Student: What surface does the binder cover?

Tutor: A helix and the neighboring loops and strand of a type II HicA family toxin from Oscillatoriales. All structures and outcomes here are computed predictions, not measurements.

Student: Here is the target: MPTSGFYKLPELDLSDIAIEDVINYVTNHGWKPSKNHSSHLLIFDGPVDNYGEPIRLVLPTNHNYTDAELRMTEAIDLLANVEERDHQEILESLKEIQKQYVSN

And the starting nanobody, numbered sequentially along its chain: QVQLQESGGGLVQAGGSLRLSCAASGSDVSLDLMTWYRQAPGKQREWVATMYVDGATFYASSVEGRFTLSRDNAKNTVYLQMNSLKPEDTAVYYCNLNDDDDDYWGQGTQVTVSS

Backbone model:
Amino acid sequence: MPTSGFYKLPELDLSDIAIEDVINYVTNHGWKPSKNHSSHLLIFDGPVDNYGEPIRLVLPTNHNYTDAELRMTEAIDLLANVEERDHQEILESLKEIQKQYVSN
Amino acid sequence: QVQLQESGGGLVQAGGSLRLSCAASGSDVSLDLMTWYRQAPGKQREWVATMYVDGATFYASSVEGRFTLSRDNAKNTVYLQMNSLKPEDTAVYYCNLNDDDDDYWGQGTQVTVSS
């Protein structure tokens, strides 16, 4: 019986999305900051899964890290899956939250 | 458990400075993950800055270069030094401590920056 365990991440246009947009989004959608041992990552605990474990969203703390784009893509994919929403709907919500915090 | 108390807010002219404090009290307090948020009237809560247990910090782009986190472990207190304040920094500022399974919030302190 073959396993279908190879999940490929979507190709997302992140050019207008900052790390803080995702932070602000999850902060306002019931996610909580979670302690971790690496200051290169920011982790949020979301809803509890079927095993009683909080679903964890992982973000980079600096957009210049070589893995920053990958981690951002993984985070947005996770949000889409958890919320059962289209990836484009998540991206739209992230862009809308920018309007709530425009300080310039 | 743990209680957080913010202080240091107030009214200040644009370009001025304020230092906010978040003092943690209770049994077995540890400043593991301390975060400042702010919320202006009619706006959603906005992340400002985070300090890790090892002292590393990172900041929202709107405050980077102007705001600085520091802490005094002997007093179980985290500070937010806010320089070059702008009217758009006007908000209630909240501190948050995340300690494993527990999520603690202060009551908030008002910062008002007049032009």

The first candidate has Asp32Glu, Leu33Glu and Asn98Arg. Binder Asp32 salt-bridges target Lys35, while Leu33 grazes the target's Pro33–Lys35 loop and Asn98 hydrogen-bonds to its backbone. How does binding change?

Tutor: Predicted binding erodes. Glu32 keeps the bridge and Arg98 adds one to target Asp45, but Glu33 makes little contact. Charges may be costly to bury here.

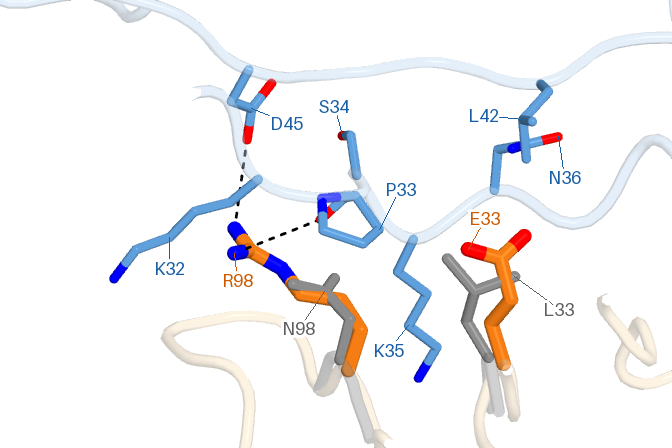
Asn98Arg and Leu33Glu by target Pro33, Lys35 and Asp45, with old side chains gray, new ones orange and the target blue. Here and below, any dashes link polar atoms that lie close in one sampled model; only those that persist from model to model count as bonds in the text.

Student: Asp28Lys, Asp32Asn and Asp103Glu? Binder Asp28 has no steady partner, Asp32 pairs with target Lys35, and Asp103 rests on target Lys32. Stronger, weaker or unchanged?

Tutor: Weaker, as modelled. Lys28 finds no partner, and Asn32 and Glu103 only brush their lysines, which probably loosens the grip.

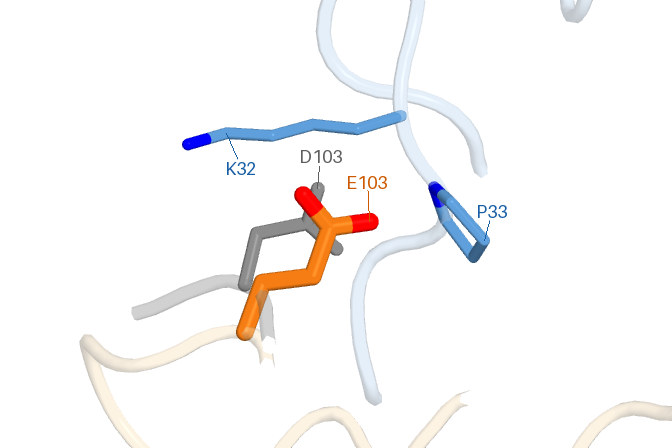
Asp103Glu beside target Lys32 and Pro33.

Student: Asp32Asn and Asn98Asp alter that salt bridge and the loop backbone bonds. The prediction, briefly?

Tutor: Little change. The bridge goes, but Asp98 still bonds to target Lys35's backbone, where its charge may compensate.

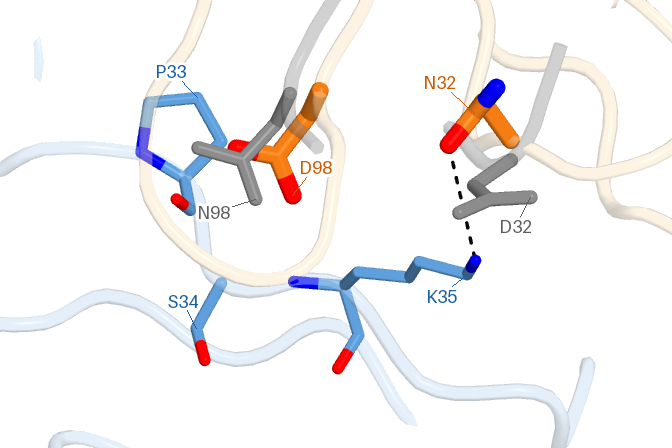
Asn98Asp and Asp32Asn along target Pro33, Ser34 and Lys35.

Student: What do Tyr52Asn, Asp54Glu and Asn98Ser do? Binder Tyr52 touches target Ser39 and bonds to Leu41's backbone, Asp54 grazes Ser39, and Asn98 holds the loop.

Tutor: They leave predicted binding about as is. Ser98 keeps only target Pro33 and Glu54 skims target His37, but Asn52 bonds to target Ser38's backbone, perhaps offsetting the losses.

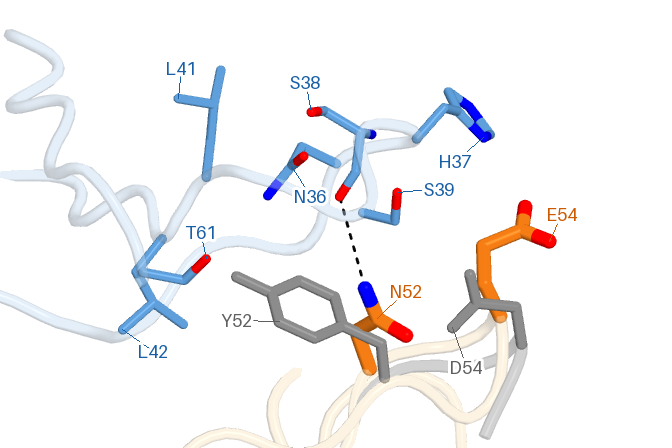
Tyr52Asn and Asp54Glu near target His37, Ser38 and Ser39.

Student: Where do Asp54His and Phe58Gln fall? Binder Asp54 is barely engaged, while Phe58 lies against target Leu42 and Thr61.

Tutor: A weaker predicted binder. His54 and Gln58 bond to the target backbone at Ser39 and Thr61, but binder Tyr52 loses its hold. The new bonds may not repay the lost aromatic packing.

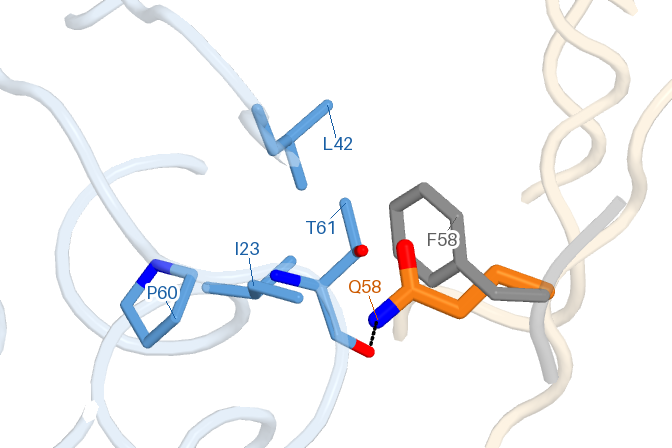
Phe58Gln by target Leu42 and Thr61.

Student: A verdict on Asp54Phe with Asn96Asp? The originals graze target Ser39 and Pro33, respectively.

Tutor: Decline, computationally. Phe54 hardly reaches target His37, Asp96 has no steady contact, and binder Tyr52 trades its target contacts for Asn36. The new ring probably stays exposed.

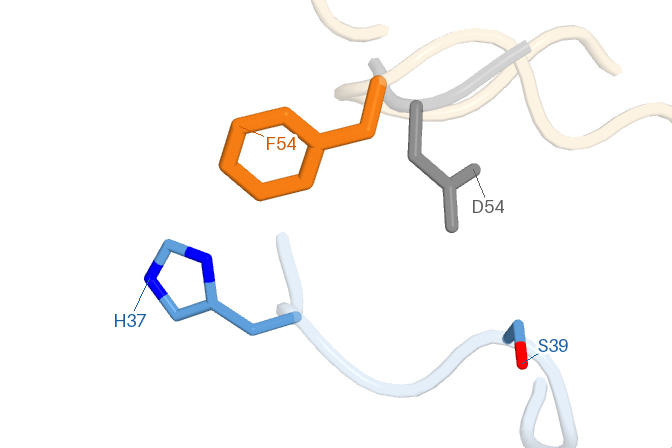
Asp54Phe near target His37 and Ser39.

Student: Still from the starting design, how about Leu33Met, Asp54Asn and Asn98Val? Only Asn98 has firm contacts, with the target's Pro33–Lys35 loop.

Tutor: They boost predicted binding, giving a new running best. Val98 nestles against target Pro33, Ser34 and Lys35, while Met33 and Asn54 touch lightly. Nonpolar packing may suit this loop, though no mutation is isolated.

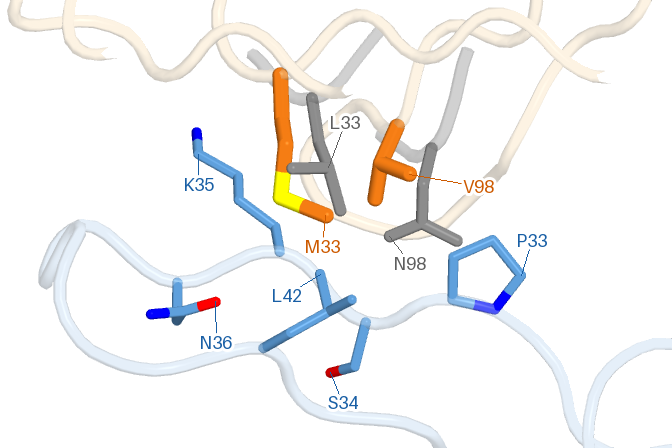
Asn98Val and Leu33Met along target Pro33 to Asn36.

Student: Stronger or weaker with Tyr52Leu and Val53Asp? Binder Tyr52 now engages target Ser38, Ser39 and Leu41, and Val53 skims target His37.

Tutor: Predicted weaker. Both replacements make only glancing contact, and the Leu41 bond disappears. Leucine probably cannot replace the ring's reach.

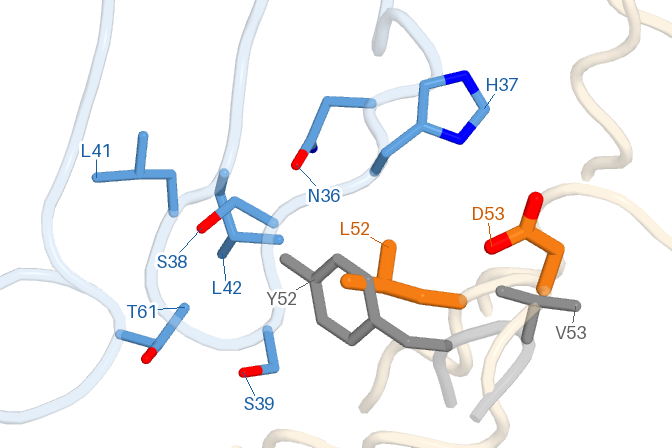
Tyr52Leu and Val53Asp by target His37, Ser39 and Leu41.

Student: What is the consequence of Tyr52Phe, Val53Thr and Asp99Leu? That changes the same pair, plus binder Asp99, which brushes target Lys35.

Tutor: A steep predicted decline. The binder shifts, Phe52 meets target Ile23, Leu42 and Phe44, and Thr53 and Leu99 lack steady partners. Losing the hydroxyl may free the ring to wander in this combination.

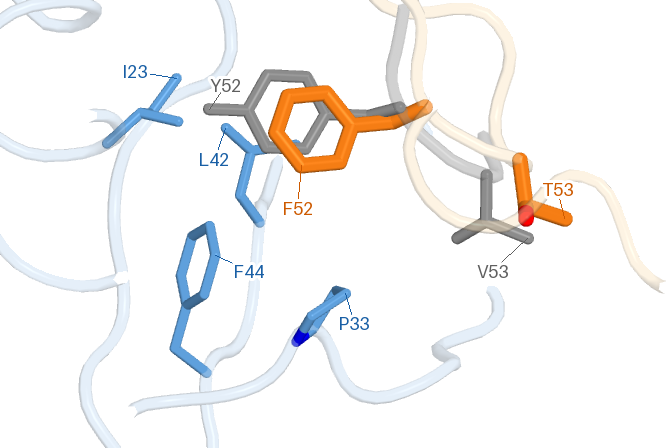
Tyr52Phe and Val53Thr near target Ile23, Leu42 and Phe44, with the old binder overlaid on the new pose.

Student: How do Met33Leu and Tyr52Phe affect binding? Binder Met33 lightly touches target Ser34 to Asn36 and Leu42, and Tyr52 has its Leu41 bond.

Tutor: They sharply erode it in the prediction. The pose moves again, putting Leu33 on target Pro33 and Ser34, and Phe52 on target Leu42 and Phe44. The missing hydrogen bond may again contribute.

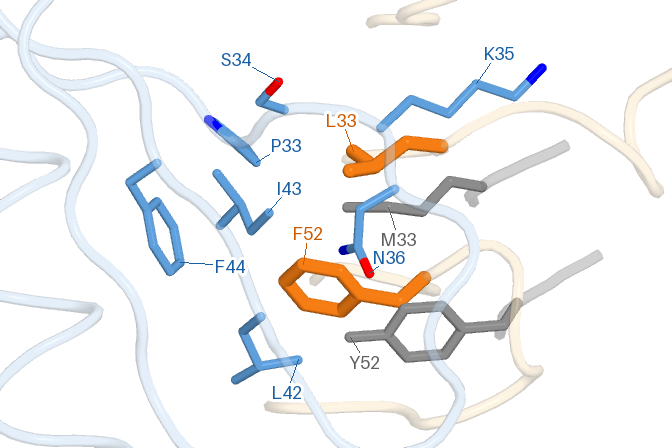
Tyr52Phe and Met33Leu near target Pro33, Leu42 and Phe44.

Student: How would you sort Asn54Asp alone? Binder Asn54 just reaches target Ser39.

Tutor: A stronger predicted binder, and the new running best. Asp54 touches Ser39 just as faintly, so the contacts don't explain it. The earlier gain presumably comes from Met33, Val98 or both.

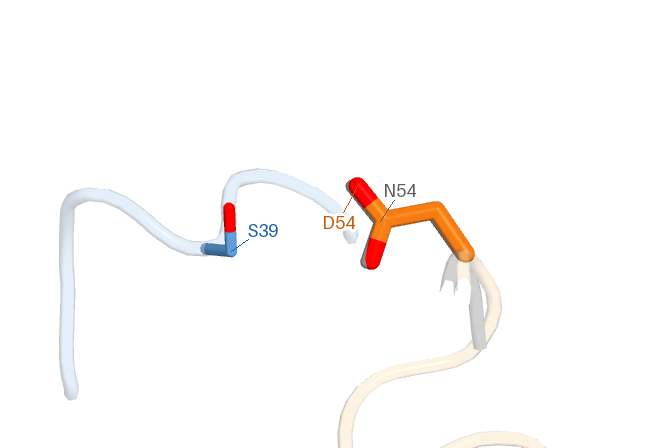
Asn54Asp beside target Ser39.

Student: Your verdict on Tyr52Ile, Ala56Val and Val98Trp? Binder Tyr52 holds target Ser38, Ser39 and Leu41, Ala56 grazes Ser39, and Val98 covers the Pro33–Lys35 loop.

Tutor: A large computed decline. In a shifted pose, Ile52 meets target Thr61, Val56 hardly engages, and Trp98 lies on target Lys32 and Pro33. Binder Asp32 loses its salt bridge. Tryptophan's bulk may displace the binder.

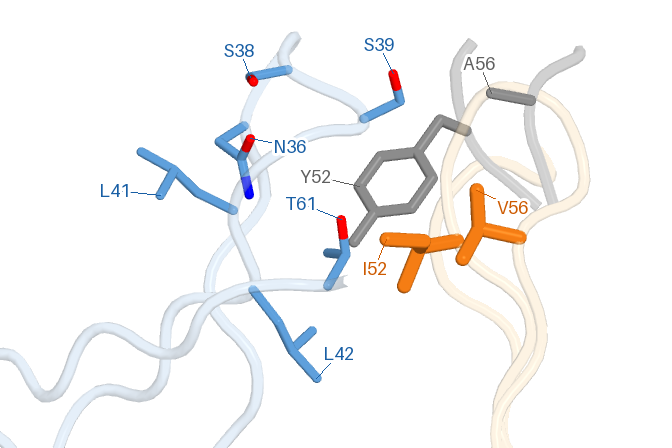
Tyr52Ile and Ala56Val near target Ser39 and Thr61.

Student: What does Val98Phe alone do on that loop?

Tutor: It erodes predicted binding. Phe98 touches the same three target residues as valine, suggesting extra bulk without a better fit.

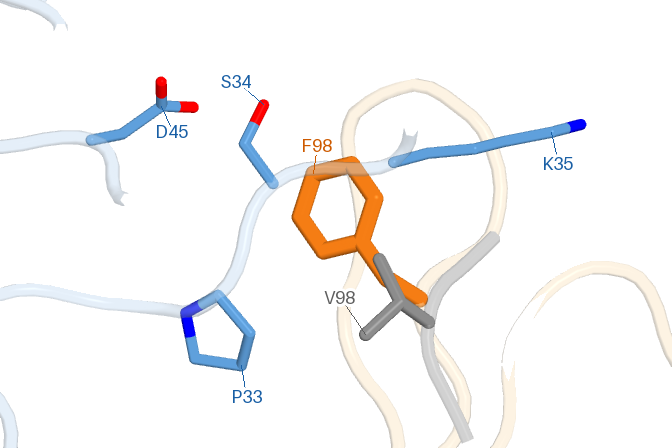
Val98Phe against target Pro33, Ser34 and Lys35.

Student: Which way do Asp54Asn and Ala56Arg go? Both originals skim target Ser39.

Tutor: Much weaker, as modelled. Asn54 still skims it and Arg56 bonds to target Thr61's backbone, but the binder moves and its Asp32 bridge breaks. Arginine may be too long here, compounding the less favored Asn54.

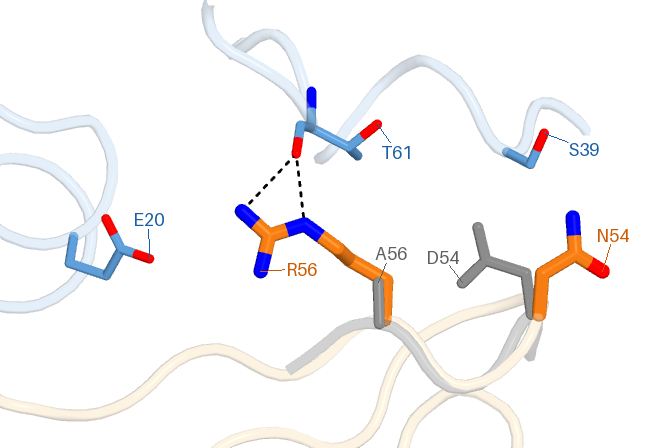
Ala56Arg and Asp54Asn near target Ser39 and Thr61, with the old binder overlaid on the new pose.

Student: Asp32Asn with Tyr52Phe? Binder Asp32 bridges to target Lys35, and Tyr52 bonds to target Leu41.

Tutor: Improvement, by prediction, and this becomes the running best. Phe52 settles on target Ser39, Leu42 and Thr61. Asn32 and the backbone of binder Leu31 hydrogen-bond to Lys35, and binder Asp54 to Ser39. Both mutations also appear in losing candidates, so their value seems to depend on context.

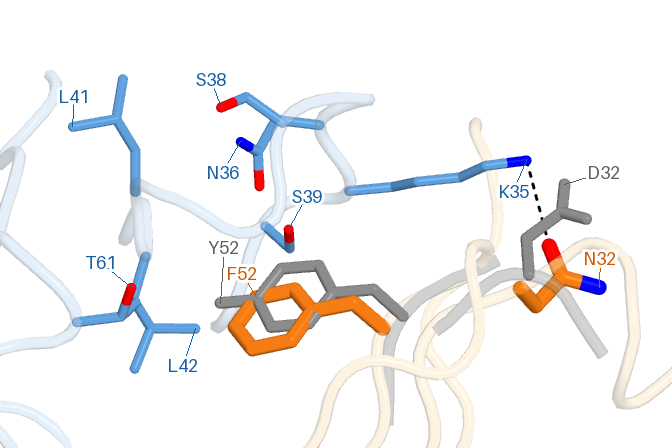
Tyr52Phe and Asp32Asn by target Lys35, Ser39, Leu42 and Thr61.

Student: What follows from Phe52Gln, Asp100Glu and Asp103Trp? Binder Phe52 has that packing, Asp100 salt-bridges target Lys35, and Asp103 touches target Pro33.

Tutor: Expected binding erodes. Gln52 bonds to target Leu41's backbone, Glu100 keeps the bridge, and Trp103 covers target Lys32 and Pro33. Losing Phe52's packing is a plausible cost.

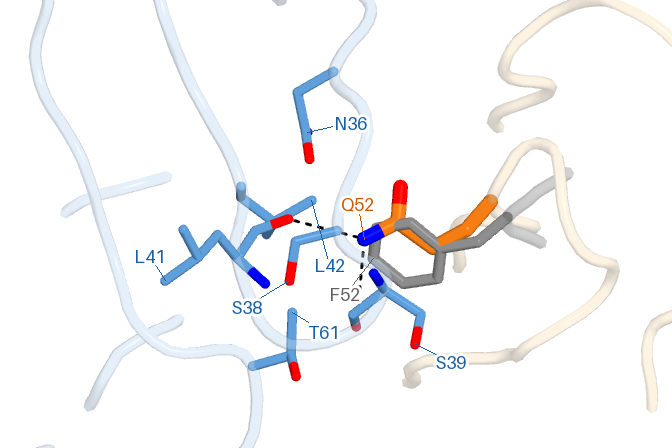
Phe52Gln near target Ser39, Leu41 and Leu42.

Student: Stronger, weaker or unchanged for Leu31Val? Binder Leu31's backbone bonds to target Lys35.

Tutor: Essentially no predicted change. Val31 keeps the bond, presumably because it needs no particular side chain.

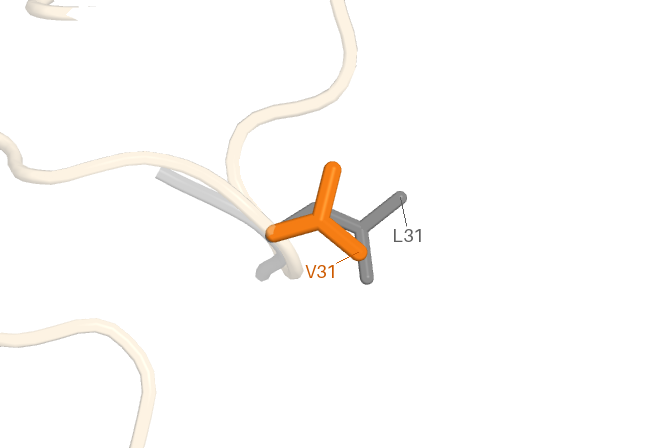
Leu31Val, with no target residue close enough to draw.

Student: And the consequence of Phe58Leu, Asp100Glu and Asp103Asn? Binder Phe58 rests on target Ile19 and Thr61, and the aspartates on target Lys35 and Pro33.

Tutor: Practically none is predicted. Leu58 loses Ile19 but keeps Thr61, and Glu100 and Asn103 preserve their contacts, which probably suffices.

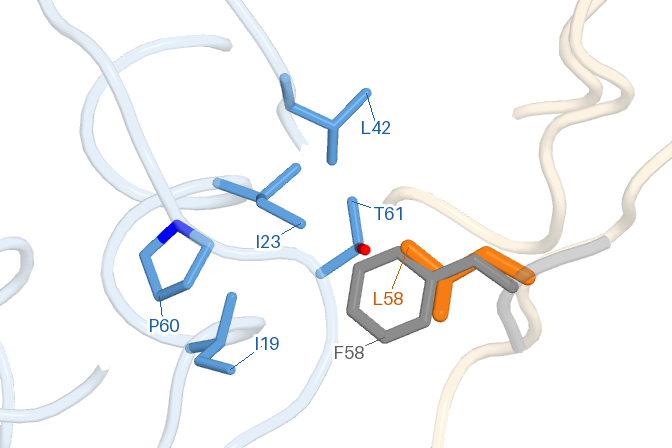
Phe58Leu near target Ile19 and Thr61.

Student: Which design is best overall?

Tutor: The one carrying Asp32Asn, Leu33Met, Tyr52Phe and Asn98Val, predicted to bind far better than the start: QVQLQESGGGLVQAGGSLRLSCAASGSDVSLNMMTWYRQAPGKQREWVATMFVDGATFYASSVEGRFTLSRDNAKNTVYLQMNSLKPEDTAVYYCNLVDDDDDYWGQGTQVTVSS

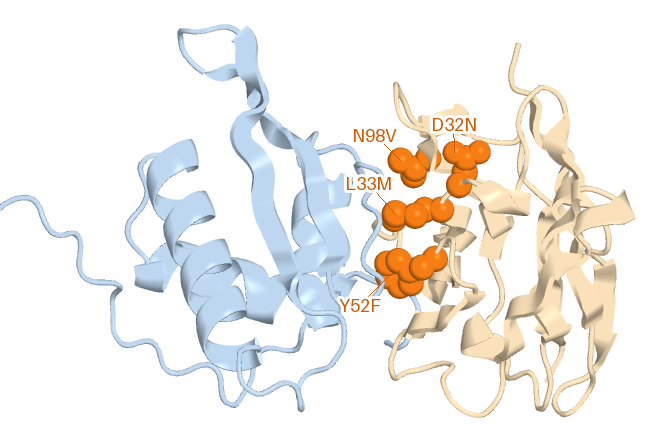
The final complex, target pale blue and binder pale orange, with changed side chains as orange spheres.

Student: So what does this target want?

Tutor: The predictions favor surrounding target Lys35 with the binder's Leu31 backbone, polar Asn32, Met33 and an acid at 100, with compact Val98 against the same loop. They favor Phe52 on target Ser39, Leu42 and Thr61, at least alongside Asn32, Met33 and Asp54, and a hydrophobic side chain at binder position 58. The binder's Tyr37, Arg45, Trp47 and Ser61 hold the target helix, though no candidate tests them. Avoid large rings at binder position 98, and be wary of branched aliphatics at 52 or enlarging Ala56, which appear only in combinations predicted to bind worse.